# Substitutions in a minibinder against a Cystobacter YtkA-like protein

The target is a YtkA-like domain-containing protein from Cystobacter, and the sequence used may represent just one domain.

Target sequence: MAMRLPARLANVLLSVLLACACSPGSEQGTSPDAGRDTASGLVRLEAGFEGTLQLRGNMLRIHVTDTAGTPVEATRVSVSLWMPGHGHGAPAPAVTREARGDYLATVDFTMPGTWTVTIQVDTEGRSDTLELSVEAP

Starting binder, a 92-residue design with three helices: NEERSYELLEQFKRNMRKFLLYMYEKFKNNPSSEEEVKEKLKDEREWMNYFIEALAEEVDEEGLEEFKEIMEKEFEEFEERVYRLYELLQNQ

Here is the predicted structure of the unmutated complex.
């Protein structure tokens, strides 16, 4: 059997393994308090951390509005935490709904360093993302 | 609850896929020994524990044991994929 796989087949195999990988969202967000219009043009996502970042217990606030600034109800809001320099991700706690379009999460970073915090918001069968690049102390 | 455990499992599976990309780029740019692969997988296993700990606050012990078993099974399959990737890139 030809179990030898040339580099092209290895790339194809890796592509299959990455078929379920999510594409990064827009590279617009770079601060703890960032916002942008989504790719759909129907909602605006804003998010930021309250206060000075700590290793644990960071309050992340998430706002979802239409283009007029009116709150929009999300069917799901999730947060993911990734350290690109280490190749590791950590779980975020559950996201709590405060009101229509207003969500909170308590974020713990498992170690100091650069983290990518990705916020995914689902509305009416659509999914939109916002990325924050943060430095955990 | 069952929704939280599903969410955490899906997050971990996404992280494993991103880890595969990270390892692929590492193998291509800097040849690694099998020992280095083993150590990275050991580190990733320790990071899996953060997901178990996150669920521990929200379910009883029976639910947590079930989640641990599922995570371990997923991680074993993931380990096989990482070693297969390593072997493929070594054989060029």
């Amino acid at each position: 059997m030809a179990m030898r796989l040339p580099a092209r087949l290895a790339n194809v195999l890796l592509s299959v393994l990455l078929a379920c990988a999510c594409s990064p969202g827009s590279e617009q967000g770079t601060s703890p308090d960032a916002g942008r219009d989504t790719a759909s043009g129907l909602v605006r996502l804003e998010a930021g951390f309250e206060g000075t970042l700590q290793l644990r217990g960071n309050m992340l606030r998430i706002h979802v509005t239409d283009t007029a600034g009116t709150p929009v109800e999300a069917t799901r809001v999730s947060v993911s935490l990734w350290m690109p320099g280490h190749g590791h991700g950590a779980p975020a706690p559950a996201v709590t709904r405060e009101a229509r379009g207003d969500y909170l999460a308590t974020v713990d970073f498992t170690m100091p360093g650069t983290w990518t915090v990705t916020i995914q918001v689902d509305t009416e069968g659509r999914s939109d993302t916002l990325e924050l690049s943060v430095e955990a102390p | 609850n069952e929704e939280r455990s599903y969410e955490l499992l899906e997050q971990f599976k996404r992280n494993m896929r991103k880890f595969l990309l990270y390892m692929y780029e590492k193998f291509k740019n800097n040849p690694s020994s099998e020992e280095e692969v083993k150590e990275k997988l050991k580190d990733e296993r320790e990071w899996m524990n953060y997901f178990i700990e996150a669920l521990a606050e929200e379910v009883d012990e029976e639910g947590l044991e079930e989640f641990k078993e599922i995570m371990e099974k997923e991680f074993e399959e993931f380990e096989e994929r990482v070693y297969r990737l390593y072997e493929l890139l070594q054989n060029q």

The site centres on the target's strand and loop residues from Trp82 to Ala94, with Arg56, Asp108 and Thr110 nearby. All structures and effects on binding described here are a model's predictions, and none has been measured. Each mutant is built from, and compared with, the best design so far, called the template. Substituted residues always belong to the binder.

## Asparagine in place of Tyr50

Tyr50, in helix 2, rests against the target's Pro91 and Thr110. With asparagine here, predicted affinity is higher, and the mutant becomes the template. Asn50 keeps both partners while the binder shifts, suggesting that a smaller side chain lets the helix settle more comfortably.

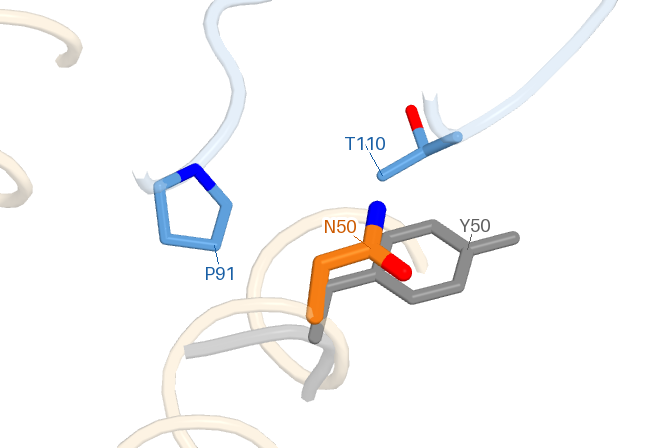
Asparagine in place of Tyr50 near Pro91 and Thr110, with the old binder superposed on the new pose (old side chain gray, new orange, target residues blue). In every panel, a dashed line is a polar contact in that particular model; some don't hold up in repeat predictions, and the text doesn't count them.

## Methionine in place of Arg4, alanine in place of Glu69

Arg4, in helix 1, hydrogen-bonds to the target's Ala92 backbone and touches Pro93 and Ala94; Glu69, in helix 3, has no lasting contact. The pair is strongly disfavored by the calculation, which finds no reliable pose. Methionine's inability to donate that hydrogen bond is a plausible, though unisolated, cause.

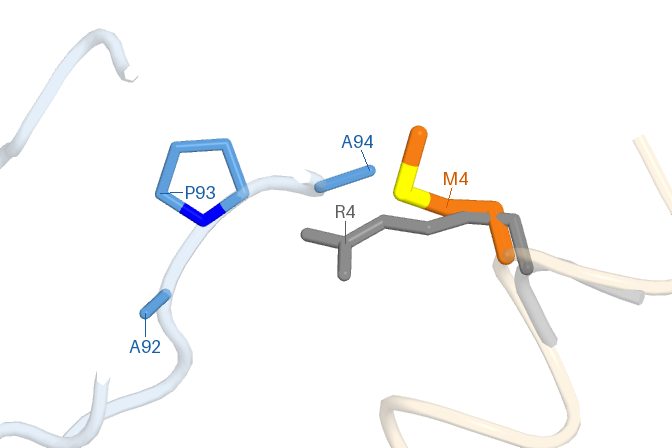
Methionine in place of Arg4, overlaid on the template's pose near Ala92, Pro93 and Ala94.

## Glutamate in place of Ala54, tyrosine in place of Arg81

Ala54, in helix 2, sits against the target's Pro91, while Arg81, in helix 3, makes no consistent contact. This mutant ranks far worse and cannot be placed with confidence. A carboxylate may suit the nonpolar proline ring poorly, although the tyrosine could also contribute.

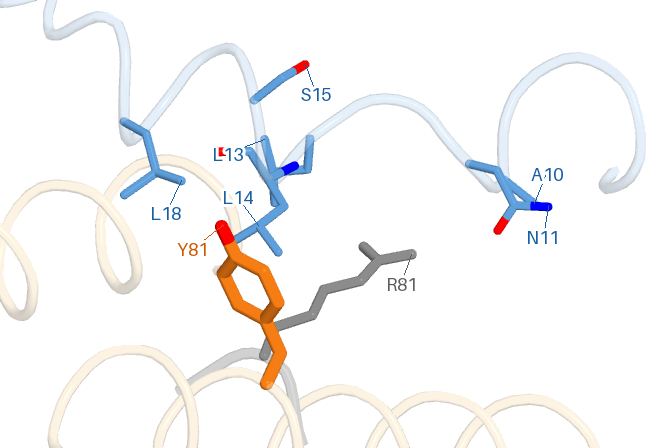
Tyrosine in place of Arg81, overlaid on the template's pose near the target's Ala10, Asn11, Leu14 and Ser15.

## Aspartate in place of Asn15, glutamate in place of Asp43

Asn15, in helix 1, touches the target's Gly89, and Asp43, in helix 2, grazes His88. Predicted binding is improved, and both substitutions are kept. Asp15 lies against Trp82, while Glu43 has no stable partner. The binder moves, bringing its Leu8 and Gln11 onto Pro91 and letting Gln11 hydrogen-bond to the Ala90 backbone, which may explain the gain.

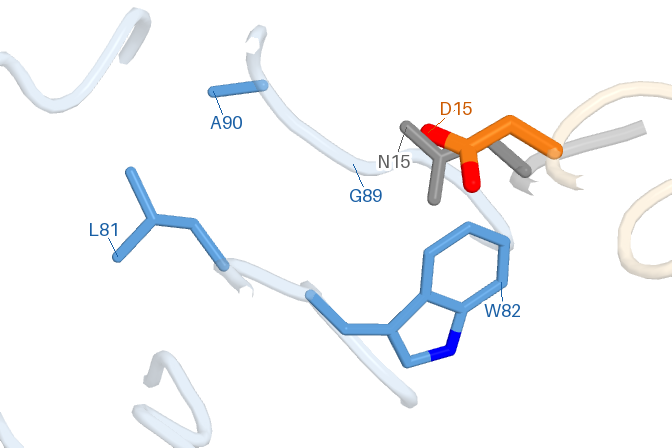
Aspartate in place of Asn15, with Leu81, Trp82, Gly89 and Ala90.

## Proline in place of Asp15, glycine in place of Glu44

Asp15 contacts the target's Trp82, and Glu44, in helix 2, touches and hydrogen-bonds to His88. Predicted affinity is much lower, and no dependable pose emerges. Proline and glycine both tend to destabilize helices, and glycine also gives up the bond to His88.

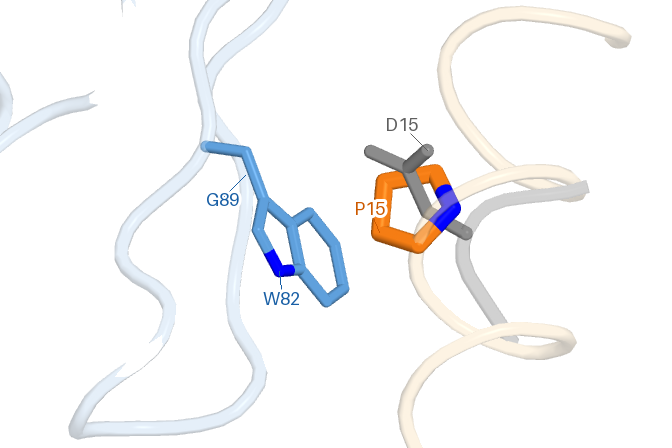
Proline in place of Asp15, overlaid on the template's pose near Trp82 and Gly89.

## Histidine in place of Phe19, phenylalanine in place of Tyr22

In helix 1, Phe19 covers the target's Gly87 and His88, while Tyr22 covers His86 and Gly87 and hydrogen-bonds to the Gly85 backbone. The calculation favors this mutant, making it the new template. His19 retains the packing and adds hydrogen bonds to the Gly87 backbone and to His88; Phe22 lies across Gly85 to Gly87. Glycines leave backbone exposed, which probably suits a polar ring enough to offset losing both the tyrosine's bond and that from binder Lys40 to His86.

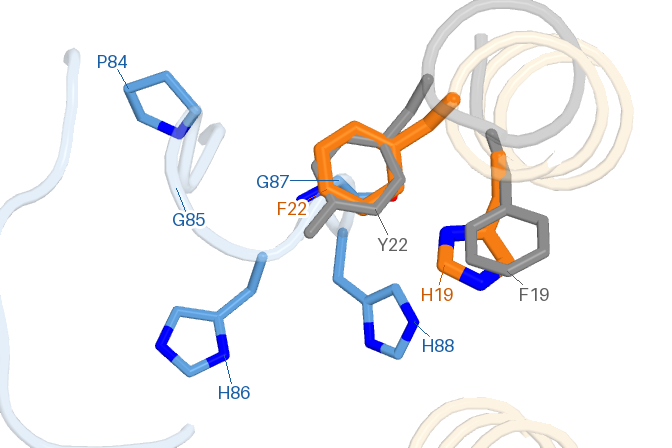
Histidine in place of Phe19 and phenylalanine in place of Tyr22, along Pro84 to His88.

## Phenylalanine in place of Leu8

Leu8, in helix 1, leans on the target's Pro91. Phenylalanine is predicted to diminish binding sharply, leaving no credible pose. Both residues are hydrophobic, so the larger, rigid ring probably does not fit.

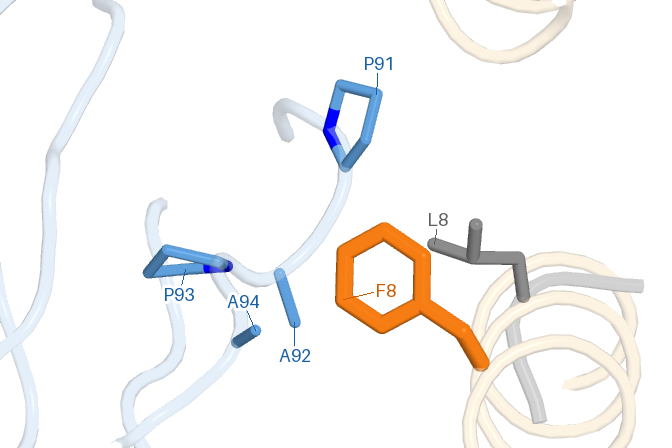
Phenylalanine in place of Leu8, overlaid on the template's pose beside Pro91 to Ala94.

## Tyrosine in place of Lys18, tryptophan in place of Phe22

Lys18, in helix 1, lies along the target's Trp82, and Phe22 spans Gly85 to Gly87. The mutant ranks worse. Tyr18 meets the target's Val12 instead of Trp82, while Trp22 hydrogen-bonds to the Pro84 backbone but leaves Gly85. Either loss of packing could be responsible.

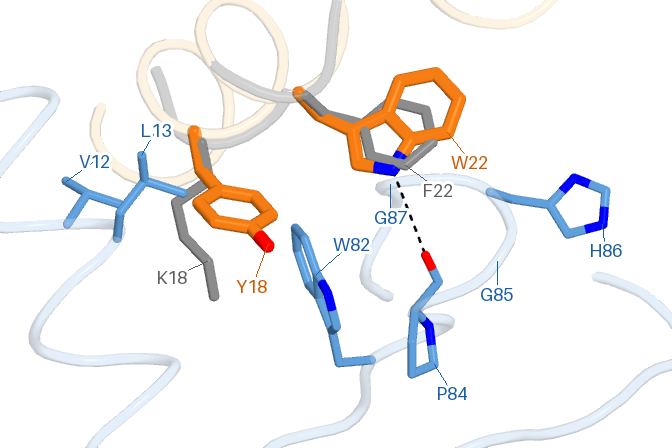
Tyrosine in place of Lys18 and tryptophan in place of Phe22, with the old binder superposed, near Val12, Trp82 and Pro84 to Gly87.

## Aspartate in place of Glu44, alanine in place of Leu55

Glu44 hydrogen-bonds to the target's His88; Leu55, also in helix 2, has no persistent contact. Together the substitutions are predicted to boost binding, and both are carried forward. Asp44 keeps the bond, and Ala55 just reaches Pro91. Binder His19 and Asn50 gain hydrogen bonds to the His86 and Thr110 backbones respectively, and Glu53 forms a salt bridge with the target's Arg56. Shorter side chains may allow this polar fit, although Arg4 leaves Ala94 and Asn50 leaves Pro91.

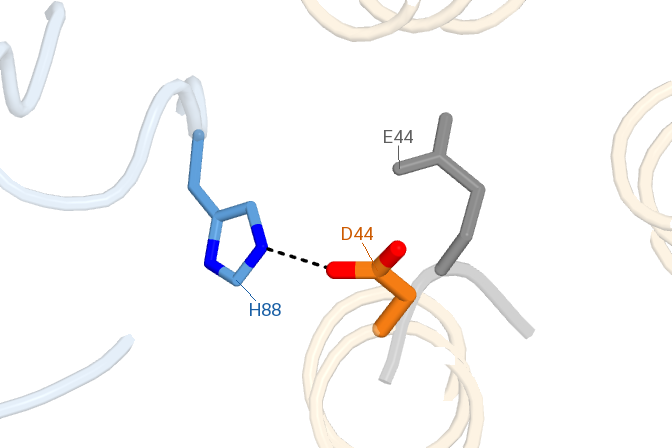
Aspartate in place of Glu44, beside His88.

## Asparagine in place of Asp44

Asp44 is hydrogen-bonded to the target's His88. With asparagine, predicted binding is essentially unchanged, and the template stands. The bond survives, suggesting that it needs no charge. Binder Phe51 gains contact with Gly89, while His19 loses its packing against Gly87 and His88.

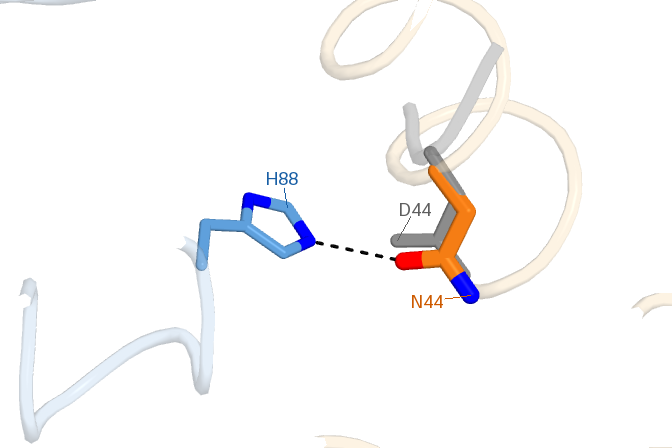
Asparagine in place of Asp44, beside His88.

## Tyrosine in place of Phe22, isoleucine in place of Ala54

Phe22 covers the target's Gly85 to Gly87, and Ala54 touches Pro91. This mutant ranks about level with the template and is not adopted. Tyr22 regains the Gly85 backbone bond, and Ile54 extends to Arg56, Asp108 and Thr110, but binder His19 loses its bond to His86. The gains and the loss may cancel.

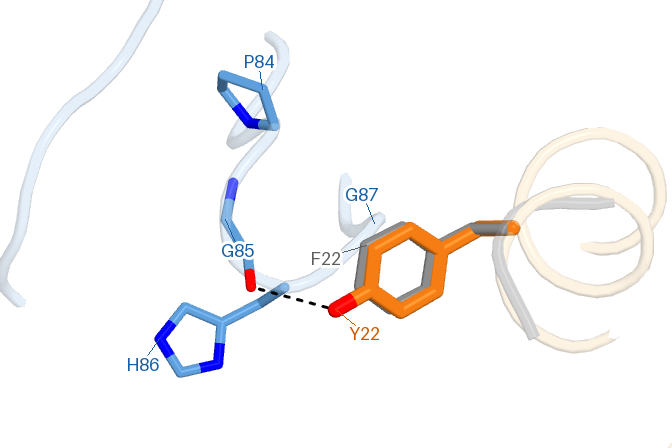
Tyrosine in place of Phe22, along Pro84 to Gly87.

## Tryptophan in place of Gln11, threonine in place of Lys40

Gln11, in helix 1, hydrogen-bonds to the target's Ala90 and Ala92 backbones and touches Pro91 and Ala92. Lys40, in helix 2, is again bonded to the His86 backbone in this template. Predicted binding is greatly reduced. Trp11 lies over Gly89 to Pro91 without those bonds, Thr40 loses contact, and binder Arg4 releases Ala92. New hydrogen bonds from binder Asp15 and Trp47 apparently cannot compensate.

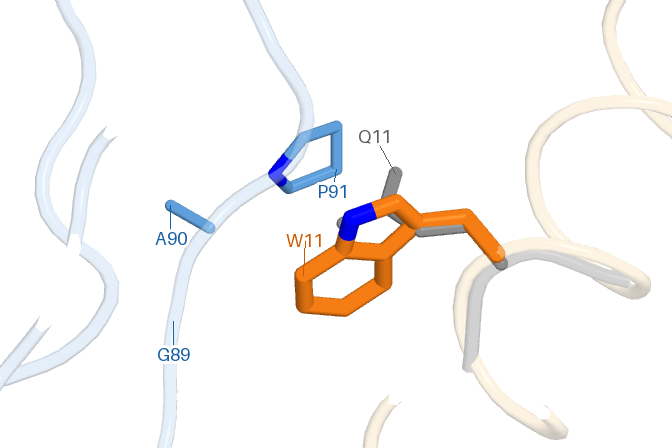
Tryptophan in place of Gln11, with the old binder superposed, near Gly89, Ala90 and Pro91.

## Asparagine in place of Arg4

Arg4 donates a hydrogen bond to the target's Ala92 backbone. Asparagine lowers predicted affinity. It makes no lasting contact, probably because it is too short, and a new contact between binder Glu43 and His88 does not appear to make up the loss.

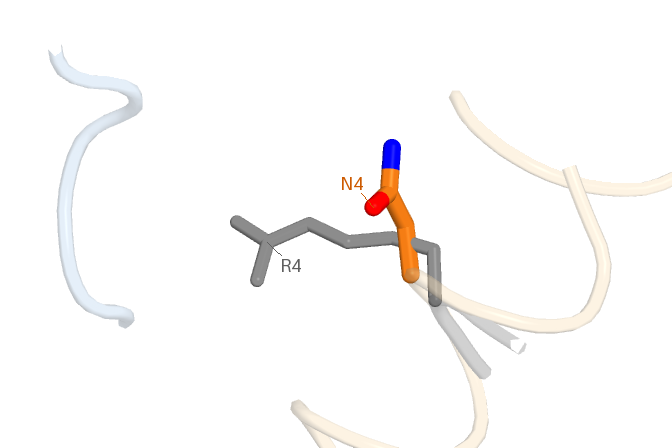
Asparagine in place of Arg4, with the old binder superposed and no target residue near enough to draw.

## Tyrosine in place of Glu58, isoleucine in place of Leu85

Glu58, in helix 2, brushes the target's Ala94, while Leu85, in helix 3, has no regular partner. The pair is disfavored by the calculation. Contacts at these positions are unchanged and do not explain the result. The effect may be indirect, since binder His19 and Asp44 both lose interactions with His88, and His19 also with His86.

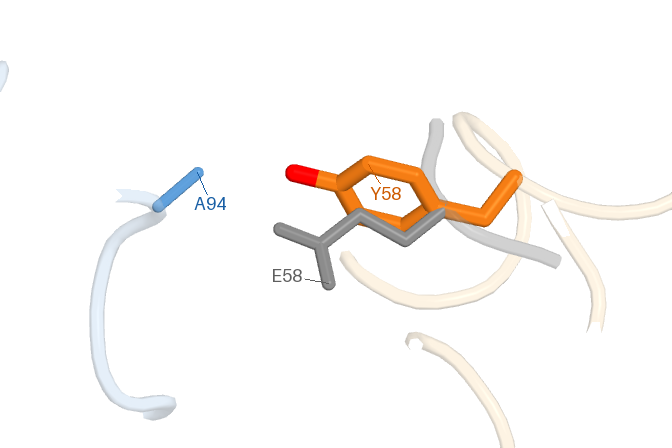
Tyrosine in place of Glu58, with the old binder superposed, near Ala94.

## Phenylalanine in place of His19

His19 hydrogen-bonds to the target's His86 and Gly87 backbones and rests on Gly87 and His88. Restoring phenylalanine is predicted to diminish binding greatly. Only the His88 contact remains. Because the rings are similar in size, this single substitution points to histidine's hydrogen bonding as the important property.

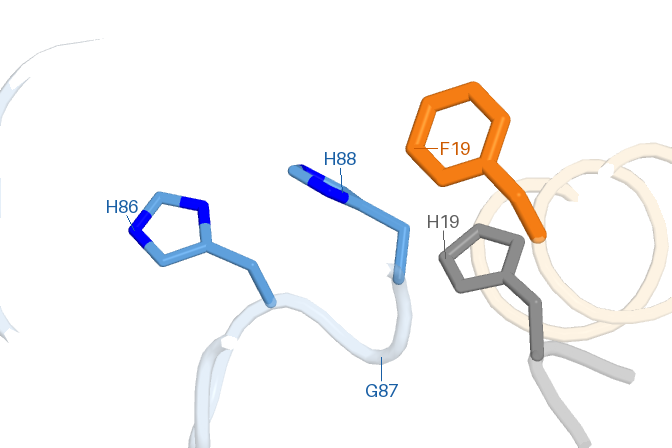
Phenylalanine in place of His19, with His86, Gly87 and His88.

## Isoleucine in place of Asp15, aspartate in place of Ala54

Asp15 and Ala54 touch the target's Trp82 and Pro91 respectively. The mutant ranks much worse, with no trustworthy pose. Position 54 has accommodated isoleucine, so charge near Pro91 and the target's acidic Asp108 is a likelier problem there than size. Ile15 may share the blame.

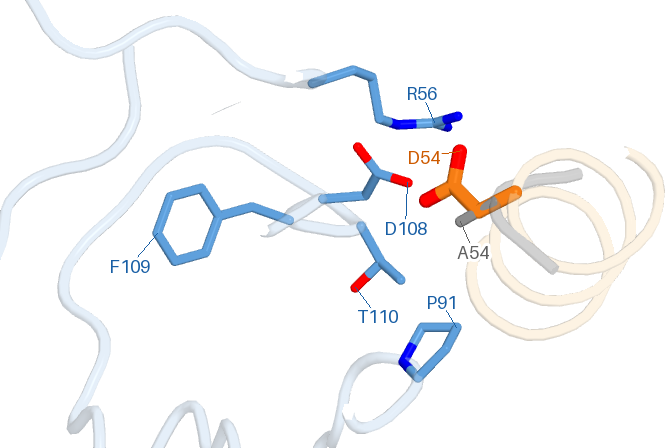
Aspartate in place of Ala54, overlaid on the template's pose near Arg56, Pro91 and Asp108 to Thr110.

## Threonine in place of Arg4, glutamate in place of Phe51

Arg4 bonds to the target's Ala92 backbone, and Phe51, in helix 2, covers Ala90 and Pro91. Predicted affinity is far lower, and the binder's placement becomes uncertain. Threonine probably cannot reach Ala92, and glutamate puts charge against a nonpolar patch; their effects cannot be separated.

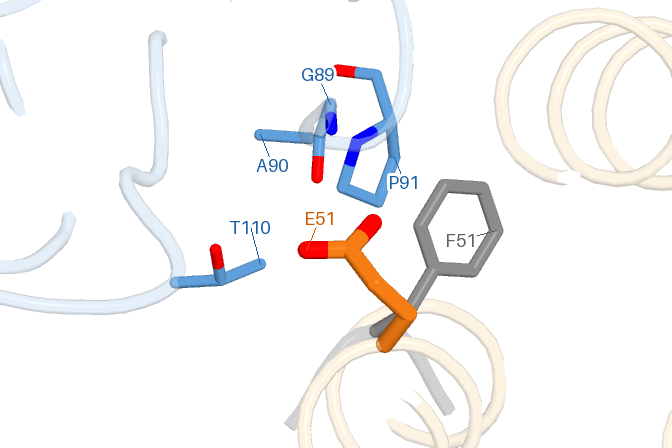
Glutamate in place of Phe51, overlaid on the template's pose near Gly89 to Pro91 and Thr110.

## The final design and the target's preferences

The best design is the template that gained Asp44 and Ala55, and it also carries Asp15, His19, Phe22, Glu43 and Asn50. It ranks far better than the starting binder, and its interface is predicted with confidence.

Final sequence: NEERSYELLEQFKRDMRKHLLFMYEKFKNNPSSEEEVKEKLKEDREWMNNFIEAAAEEVDEEGLEEFKEIMEKEFEEFEERVYRLYELLQNQ

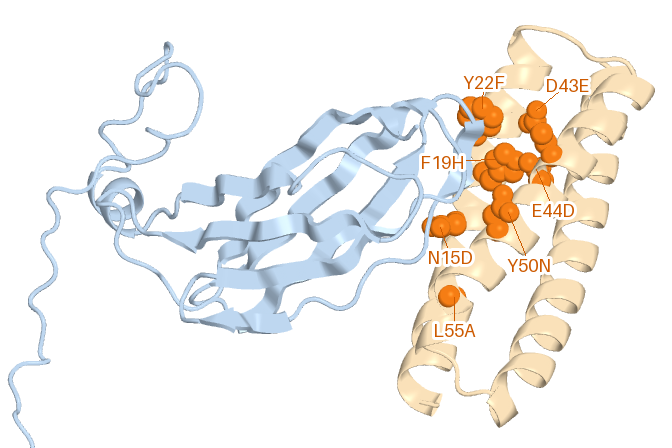
The final complex, with the target pale blue, the binder pale orange and substituted side chains as orange spheres.

The predictions favor a binder that hydrogen-bonds to the target's exposed backbone. Histidine at position 19 and a long donor, arginine, at 4 have support from single substitutions; Gln11, Lys40 and Asn50 make similar bonds. The target's His88 pairs with aspartate or asparagine at binder position 44 and is covered by Trp47. Binder Asp15 and Lys18 flank Trp82, phenylalanine or tyrosine at 22 covers Gly85 to Gly87, and Glu53 complements Arg56.

Around the target's Pro91, the predictions favor well-fitted nonpolar side chains: leucine at 8, phenylalanine at 51, and alanine or isoleucine at 54. They disfavor phenylalanine at 8 or 19 and asparagine at 4. On the weaker evidence of paired substitutions, they also argue against acids at 51 or 54, tryptophan at 11, and proline or glycine within the contacting helices.